# Substitutions in an antibody against a Nif11 domain-containing protein

The target is a Nif11 domain-containing protein from Planctomycetaceae: MSNGEAAAQEEMVQALYAFGAEKMRDGASSQQVQAALMEEGVDQETSEMIVSQLSEARDSQQKEAAQKNMMFGALWCIGGMERG

The starting antibody Fv, with heavy (HC) and light (LC) chains each numbered sequentially: VH: EVQLQESGPSLVKPSQTLSLTCSVTGDSSYIGRQSWIRKFPGNKLEYMGYIRFGGQTNYHPSLKSRISITRDTSKNQYYLQLNSVTTEDTATYYCARSISDYWGQGTSVTVSS VL: DIVLTQSPATLSVTPGDSVSLSCRASQSVNVLLHWYQQKSHESPRLLIKYADLRDSGIPSRFSGSGSGTDFTLSINSVETEDFGMYFCQQSSQGVATFGGGTKLEIK

Here is the predicted structure of the unmutated complex.
């Protein structure tokens, strides 16, 4: 995979998380956020994962750290062994 | 700020192809549906179809045989082609992003001899 | 094909009245039902998304409710700027579809 392709994929993943987080800030429920992601073409399993991670970060009350962890949330699921 | 603008002919003859362009300005990461919608005389809206960021398209079943939506990401534009138009295709055509307040201002197209 | 049936076709009201507009889907659209306003010579404006979530900048007098097949747009204390067409749109299956619209007009 070229550096350009990896950067584009990372940007897309970040955009998906930003989209979901925006919907939650607008007051959308987890069901509404999942539906919004699936409407945009994200499969059900990935949508559920994103919503779960966003909801968990919000609920944990980890303030600034939770937001930073959310930015790394997709990478957690893909590179979970890094976090050990 | 994201802005959408339709451009193309305002008059097309029956049996010809209607070609419209949607130009998008204002940079944002958008992964959703880039859509074409039309409003007929009599205030009826029809969702014609869309293209996603990955290039997948979906079209209204009544239009499948004659519609094409394409894009040029380097120009931040997407396009509508509607073949074999009739007077029933006379409408105001909008480009829009799905489930958002980002709509073009609309372009009136008349199909007439 | 999901058909959205809006009722009534026309509502004639005096500013200050409160009204409800109905949208019924031929099959479940879950919460993927959205409401738009369109005034004469303007582009549609998104009001409510995902059944009950107001879009940014939409006055609180607009609210949405419902899920599945039965949905309602409510306007508390209609203002003169609210007259125009209201459309529901589903995004659950296929391409999206619009309802036939409800015209809100001054009595």
């Amino acid at each position: 995979m070229s550096n350009g392709e990896a950067a584009a994929q990372e940007e897309m993943v970040q955009a998906l998380y930003a989209f979901g987080a925006e919907k939650m800030r607008d007051g959308a429920s987890s069901q509404q956020v999942q539906a919004a992601l699936m409407e945009e073409g994200v499969d059900q399993e990935t949508s559920e994962m994103i919503v779960s991670q966003l909801s968990e970060a919000r609920d944990s009350q980890q303030k600034e750290a939770a937001q930073k962890n959310m930015m790394f949330g997709a990478l957690w699921c893909i590179g979970g062994m890094e976090r050990g | 700020e994201v802005q959408l603008q339709e451009s193309g002919p305002s008059l097309v003859k029956p049996s010809q192809t209607l070609s419209l362009t949607c130009s998008v300005t204002g940079d944002s990461s958008y992964i959703g549906r880039q859509s074409w919608i039309r409003k007929f005389p009599g205030n009826k809206l029809e969702y014609m179809g869309y293209i996603r960021f990955g290039g997948q398209t979906n079209y209204h079943p009544s239009l499948k045989s004659r519609i094409s939506i394409t894009r040029d990401t380097s120009k931040n534009q997407y396009y509508l082609q509607l073949n074999s138009v009739t007077t029933e295709d006379t409408a105001t055509y909008y480009c829009a992003r799905s489930i958002s307040d980002y709509w073009g201002q609309g372009t009136s197209v008349t199909v007439s001899s | 094909d999901i058909v959205l049936t809006q009722s009534p076709a026309t509502l004639s009201v005096t500013p200050g009245d409160s009204v409800s507009l109905s949208c019924r889907a031929s099959q479940s659209v879950n919460v993927l039902l959205h409401w738009y306003q369109q005034k004469s010579h303007e582009s549609p404006r998104l009001l409510i998304k995902y059944a009950d979530l107001r879009d940014s900048g939409i006055p609180s007098r607009f609210s949405g409710s419902g899920s599945g097949t039965d949905f309602t747009l409510s306007i508390n204390s209609v203002e003169t700027e609210d007259f125009g067409m209201y459309f529901c749109q589903q995004s659950s299956q296929g391409v999206a579809t619009f309802g036939g619209g409800t015209k809100l007009e001054i009595k």

All structures and outcomes here are computed predictions, untested by experiment.

## Mutant 1

LC Lys49 to Phe is paired with LC Tyr50 to Lys. Framework residue Lys49 sits near the like-charged target Lys23, while Tyr50 in CDR-L2 contacts target Gln32, Ala36 and Glu39.

The pair is predicted to be harmful. The mutant cannot be placed reliably, but losing the tyrosine's packing and hydrogen bonds may outweigh any relief of repulsion.

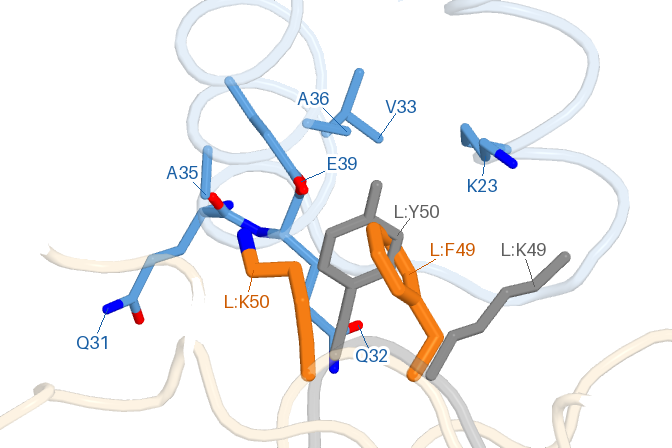
LC Lys49 to Phe and Tyr50 to Lys, overlaid on the parent's pose near target Lys23, Gln32 and Glu39, with old side chains gray, new ones orange and target residues blue. The close-ups each come from a single predicted structure, whose polar contacts are dashed; some don't hold up in repeat predictions, and the text doesn't count them.

## Mutant 2

LC Leu53 to Gly removes a CDR-L2 side chain resting on the target's loop at Gly27 and Ala28.

This scores below the parent. The pose is uncertain, though glycine presumably leaves those small residues uncovered.

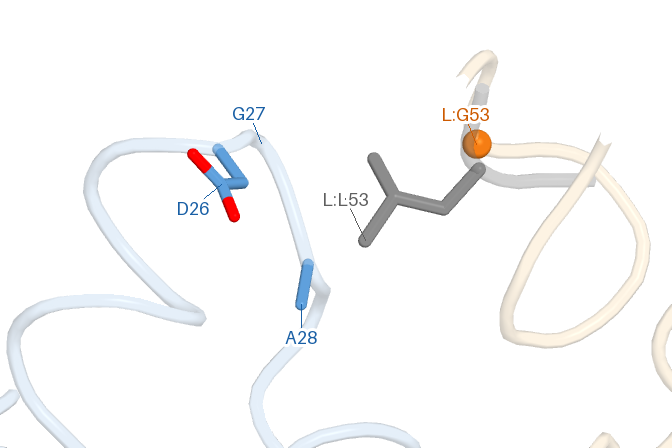
LC Leu53 to Gly, overlaid on the parent's pose beside target Gly27 and Ala28.

## Mutant 3

HC Ile31 to Val shortens a CDR-H1 residue touching target Ala15. HC Arg52 to Gly removes a CDR-H2 side chain that hydrogen-bonds to the backbone of target Glu39 and Glu40.

Together they are predicted to be harmless, and the parent stays. No dependable pose explains why losing the arginine is tolerated.

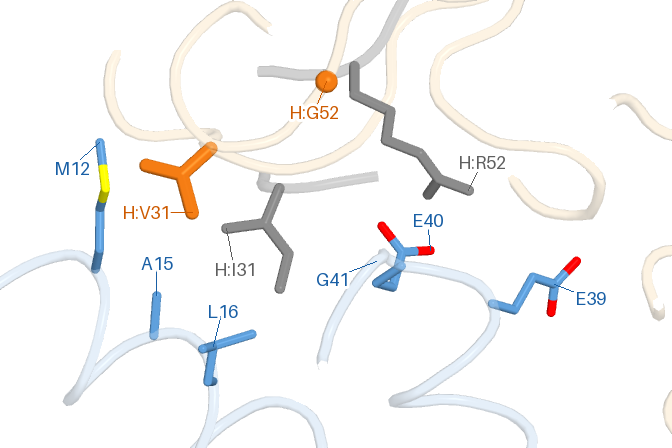
HC Ile31 to Val and Arg52 to Gly near target Ala15, Glu39 and Glu40.

## Mutant 4

LC Asn30 to Ser alters a CDR-L1 residue hydrogen-bonded to target Gln31. LC Tyr50 to Glu replaces the ring lying against target Gln32 and Ala36.

The predicted effect is negative, and the new contacts are unresolved. Both charged replacements for Tyr50 have fared poorly, suggesting the ring matters, though neither is tested alone.

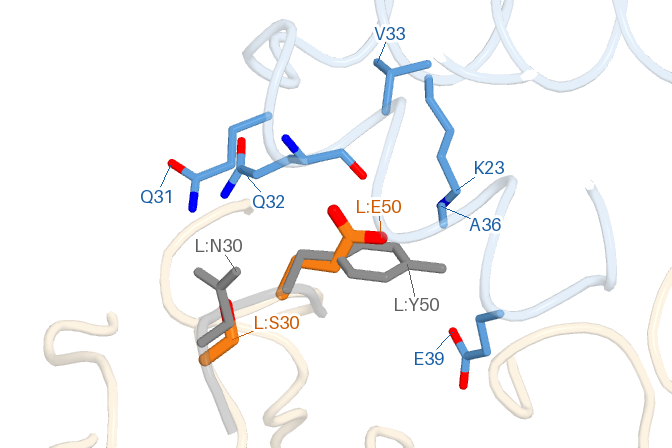
LC Asn30 to Ser and Tyr50 to Glu near target Gln31, Gln32 and Glu39.

## Mutant 5

HC Arg52 to Gly, at target Glu39 and Glu40, now accompanies LC Leu53 to Ile, at target Gly27 and Ala28.

The mutant scores below the parent and has no trustworthy pose. Since Gly52 is tolerated in mutant 3, suspicion falls on isoleucine, whose branching near the backbone may fit the loop poorly.

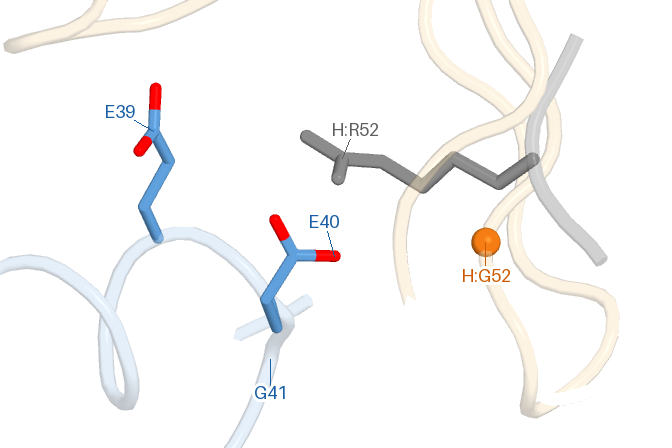
HC Arg52 to Gly beside target Glu39, Glu40 and Gly41.

## Mutant 6

LC Leu53 to Tyr puts a ring at the contact with target Gly27 and Ala28. LC Ser91 to Leu replaces a CDR-L3 residue hydrogen-bonded to target Glu39.

The combination is predicted to be harmful. Its placement is unclear, but either larger side chain could crowd the interface.

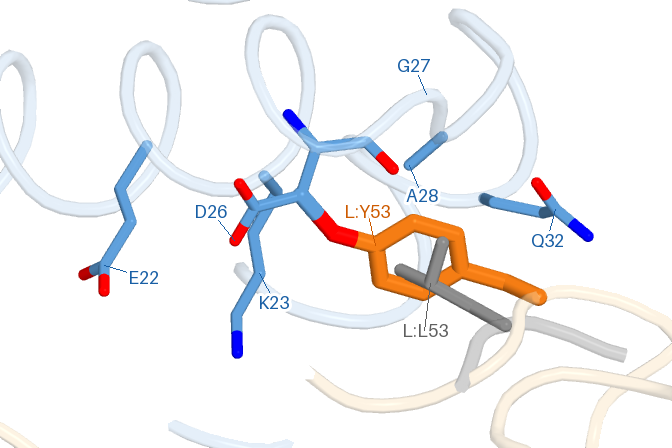
LC Leu53 to Tyr near target Asp26, Gly27 and Ala28.

## Mutant 7

HC Ser98 to Gly changes a CDR-H3 residue with no consistent target contact, and LC Ser91 to Gly removes the hydroxyl bonded to target Glu39.

The predicted effect is positive, making this the new parent. HC Gly98 grazes target Glu40, LC Gly91 grazes Glu39, and LC His34 gains a hydrogen bond to Glu39. The extra room may let that glutamate reach the histidine, but the glycines' contributions cannot be separated.

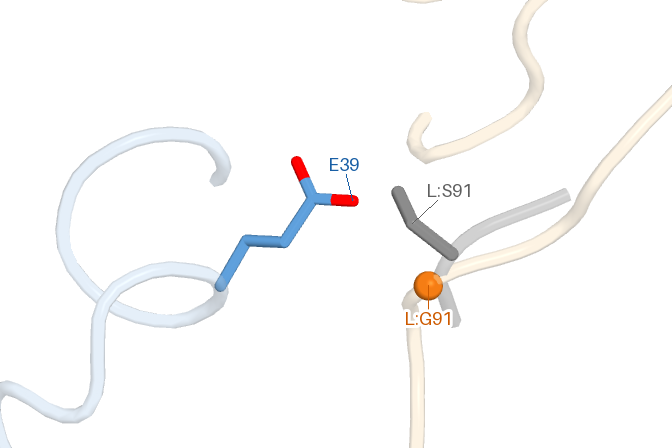
LC Ser91 to Gly beside target Glu39.

## Mutant 8

HC Ile31 to Leu reshapes a side chain now touching target Ala15 and Leu16. HC Asp101 to Glu lengthens a CDR-H3 residue with no lasting contact.

The mutant scores above the parent, and both substitutions carry forward. Leu31 stays against Ala15, while Glu101 forms a salt bridge with target Lys23, probably through its longer reach. LC Tyr50 also meets Lys23, and HC Arg33 trades its backbone hydrogen bond to target Glu39 for a salt bridge. Either substitution could account for the gain.

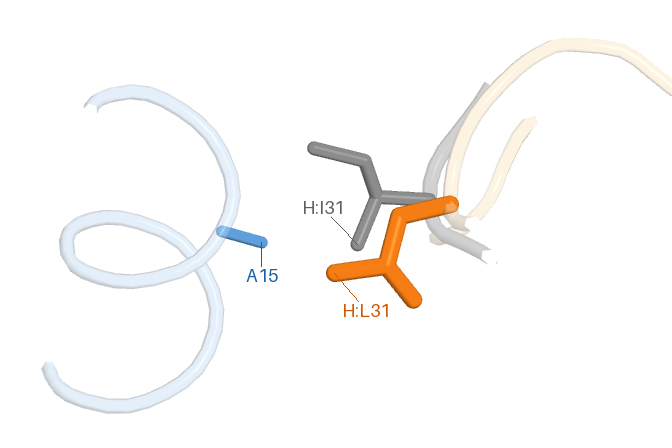
HC Ile31 to Leu beside target Ala15, with the old binder overlaid on the new pose.

## Mutant 9

HC Arg52 to Lys changes the group bonding to the backbone of target Glu39 and Glu40. LC Val31 to Tyr enlarges a CDR-L1 residue against target Gln32.

The predicted effect is strongly negative. Lys52 only skims target Glu40 and Gly41, Tyr31 lies on Gln31 instead, and HC Arg33 loses its salt bridge to Glu39. Lysine offers fewer hydrogen-bond donors, but given mutant 3, the bulky tyrosine may be as much to blame.

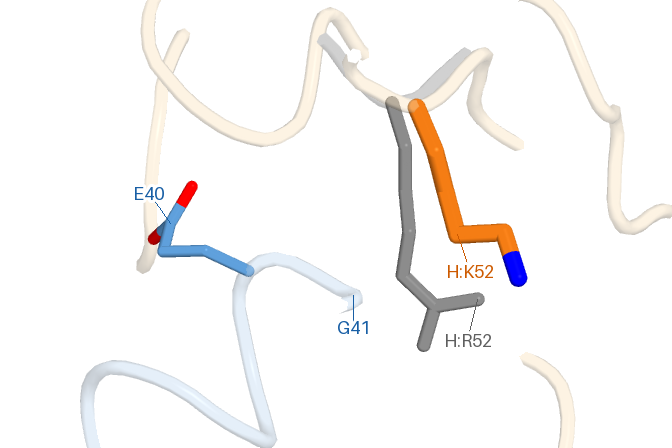
HC Arg52 to Lys near target Glu40 and Gly41, with the old binder overlaid on the new pose.

## Mutant 10

HC Arg33 to Ser removes a CDR-H1 charge paired with target Glu39 and Glu40. HC Ile99 to Val trims a CDR-H3 residue that brushes Glu39.

This mutant scores below the parent. Ser33 hydrogen-bonds to Glu40, Val99 still brushes Glu39, and HC Arg52 loses its bond to the Glu39 backbone. Losing positive charge beside this acidic patch is the likelier cause.

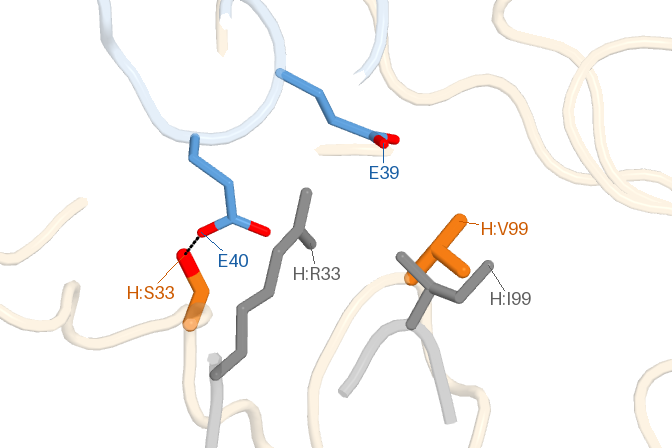
HC Arg33 to Ser and Ile99 to Val beside target Glu39 and Glu40.

## Mutant 11

HC Tyr30 to Pro replaces a CDR-H1 residue that makes no regular contact with the target.

The substitution is predicted to be helpful and joins the parent. Pro30 nestles against target Glu11 and Ala15, and LC Leu53 gains contact with Gln32. Proline's compact ring probably suits this helix face, and may also stiffen the binder's loop.

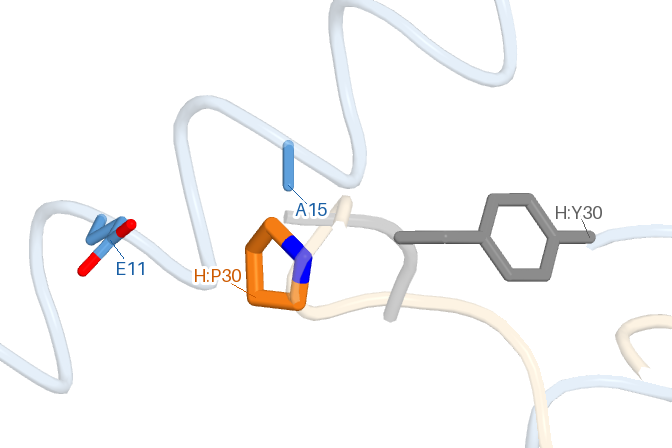
HC Tyr30 to Pro near target Glu11 and Ala15, with the old binder overlaid on the new pose.

## Mutant 12

HC Gly32 to Arg adds a charge in CDR-H1 where glycine grazes target Glu40. LC Leu32 to Met changes a CDR-L1 residue lying on target Ala35 and Glu39.

The predicted effect is neutral, so the parent is kept. Arg32 forms a salt bridge with target Glu22 but approaches the like-charged Lys23. Met32 retains only Ala35, and HC Leu31 leaves Ala15. Gains and losses appear to cancel.

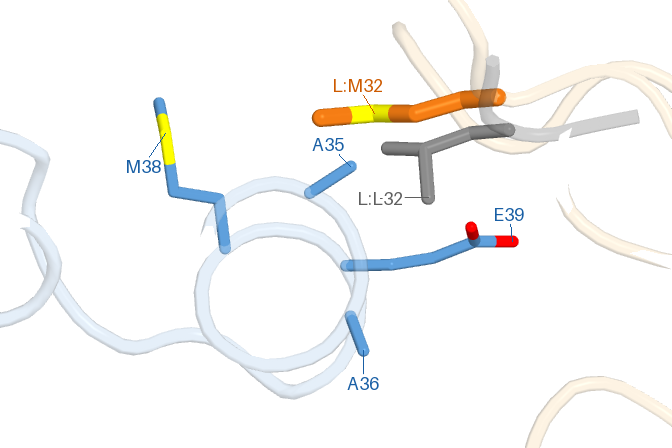
LC Leu32 to Met near target Ala35, Ala36 and Glu39.

## Mutant 13

LC Asp52 to Glu lengthens a CDR-L2 side chain hydrogen-bonded to target Gln32.

It scores far below the parent. Glu52 makes only faint contact with Gln32, and LC Leu53 loses its hold there too. The charge is unchanged, so the hydrogen bond probably depends on aspartate's shorter length.

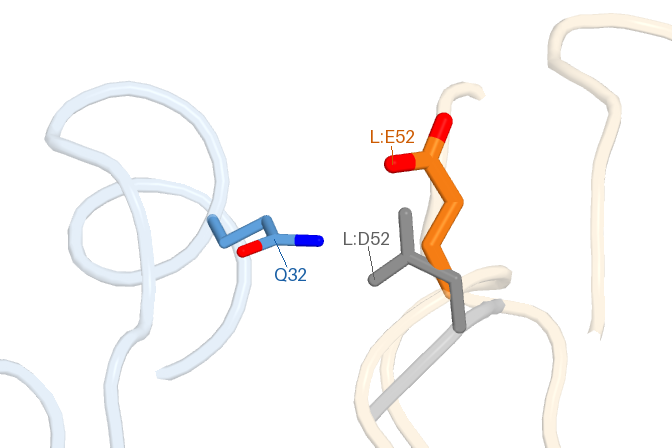
LC Asp52 to Glu beside target Gln32.

## Mutant 14

HC Phe53 to Leu replaces the CDR-H2 ring against target Met12, and LC Gly91 to Ala adds a methyl group where glycine skims target Glu39.

The pair is predicted to be very harmful. HC Leu53 has no stable contact, while LC Ala91 presses on Glu39. Losing the aromatic partner for methionine, crowding the glutamate, or both could be responsible.

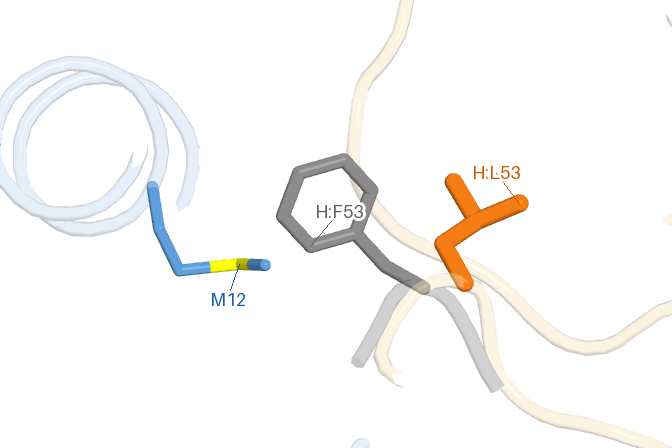
HC Phe53 to Leu near target Met12.

## Mutant 15

HC Ile99 to Ala shrinks a side chain that now rests on target Glu39.

The substitution is predicted to be harmless but brings no gain, and the parent stands. Ala99 lightly touches Glu39 and Glu40. HC Arg33 gains a salt bridge to Glu40, perhaps offsetting lost packing here and between HC Leu31 and target Ala15.

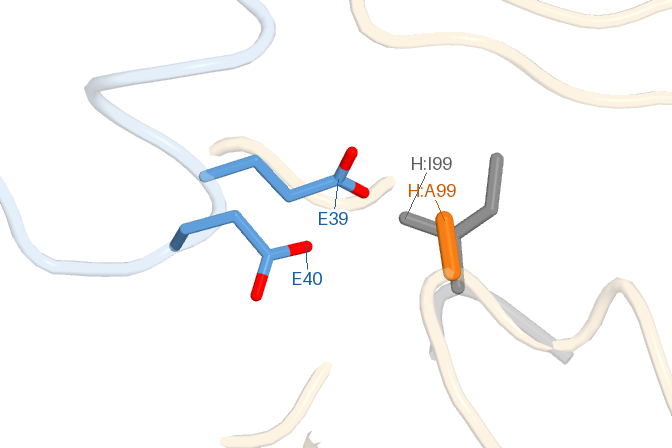
HC Ile99 to Ala beside target Glu39 and Glu40.

## The best design

Mutant 11 is the best overall, scoring far above the start, with a moderately confident predicted interface. It carries HC Pro30, Leu31, Gly98 and Glu101, and LC Gly91.

Its sequence is: VH: EVQLQESGPSLVKPSQTLSLTCSVTGDSSPLGRQSWIRKFPGNKLEYMGYIRFGGQTNYHPSLKSRISITRDTSKNQYYLQLNSVTTEDTATYYCARGISEYWGQGTSVTVSS VL: DIVLTQSPATLSVTPGDSVSLSCRASQSVNVLLHWYQQKSHESPRLLIKYADLRDSGIPSRFSGSGSGTDFTLSINSVETEDFGMYFCQQGSQGVATFGGGTKLEIK

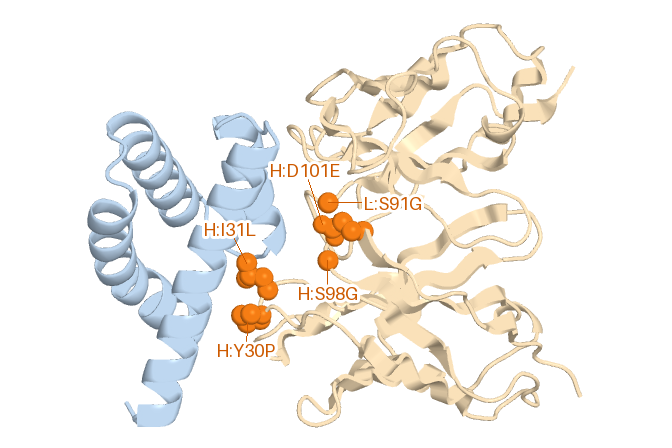
The final complex, with the target pale blue, the binder pale orange and side chains differing from the start as orange spheres.

## What the target wants

The predictions favor nonpolar side chains along the target helix from Glu11 to Phe19: compact HC Pro30 against Glu11 and Ala15, HC Leu31 across Met12, Ala15, Leu16 and Phe19, and aromatic HC Phe53 on Met12.

Around target Glu39 and Glu40, they favor positive charge and hydrogen-bond donors, supplied by HC Arg33, HC Arg52 and LC His34, with room left by glycine at LC 91. Support for HC Arg52 is mixed, and HC 99 tolerates a small residue. HC Glu101 may help, but its salt bridge to target Lys23 is not seen in the final model.

Near target Gln32, the predictions favor aromatic LC Tyr50, short LC Asp52, and LC Leu53 covering the Gly27 and Ala28 loop. The clearest things to avoid are lengthening LC Asp52 and removing the LC Leu53 side chain. Charge at LC 50, bulk at LC 31 or 91, and loss of HC Arg33 or Phe53 also look unfavorable, though each is tested only alongside another substitution.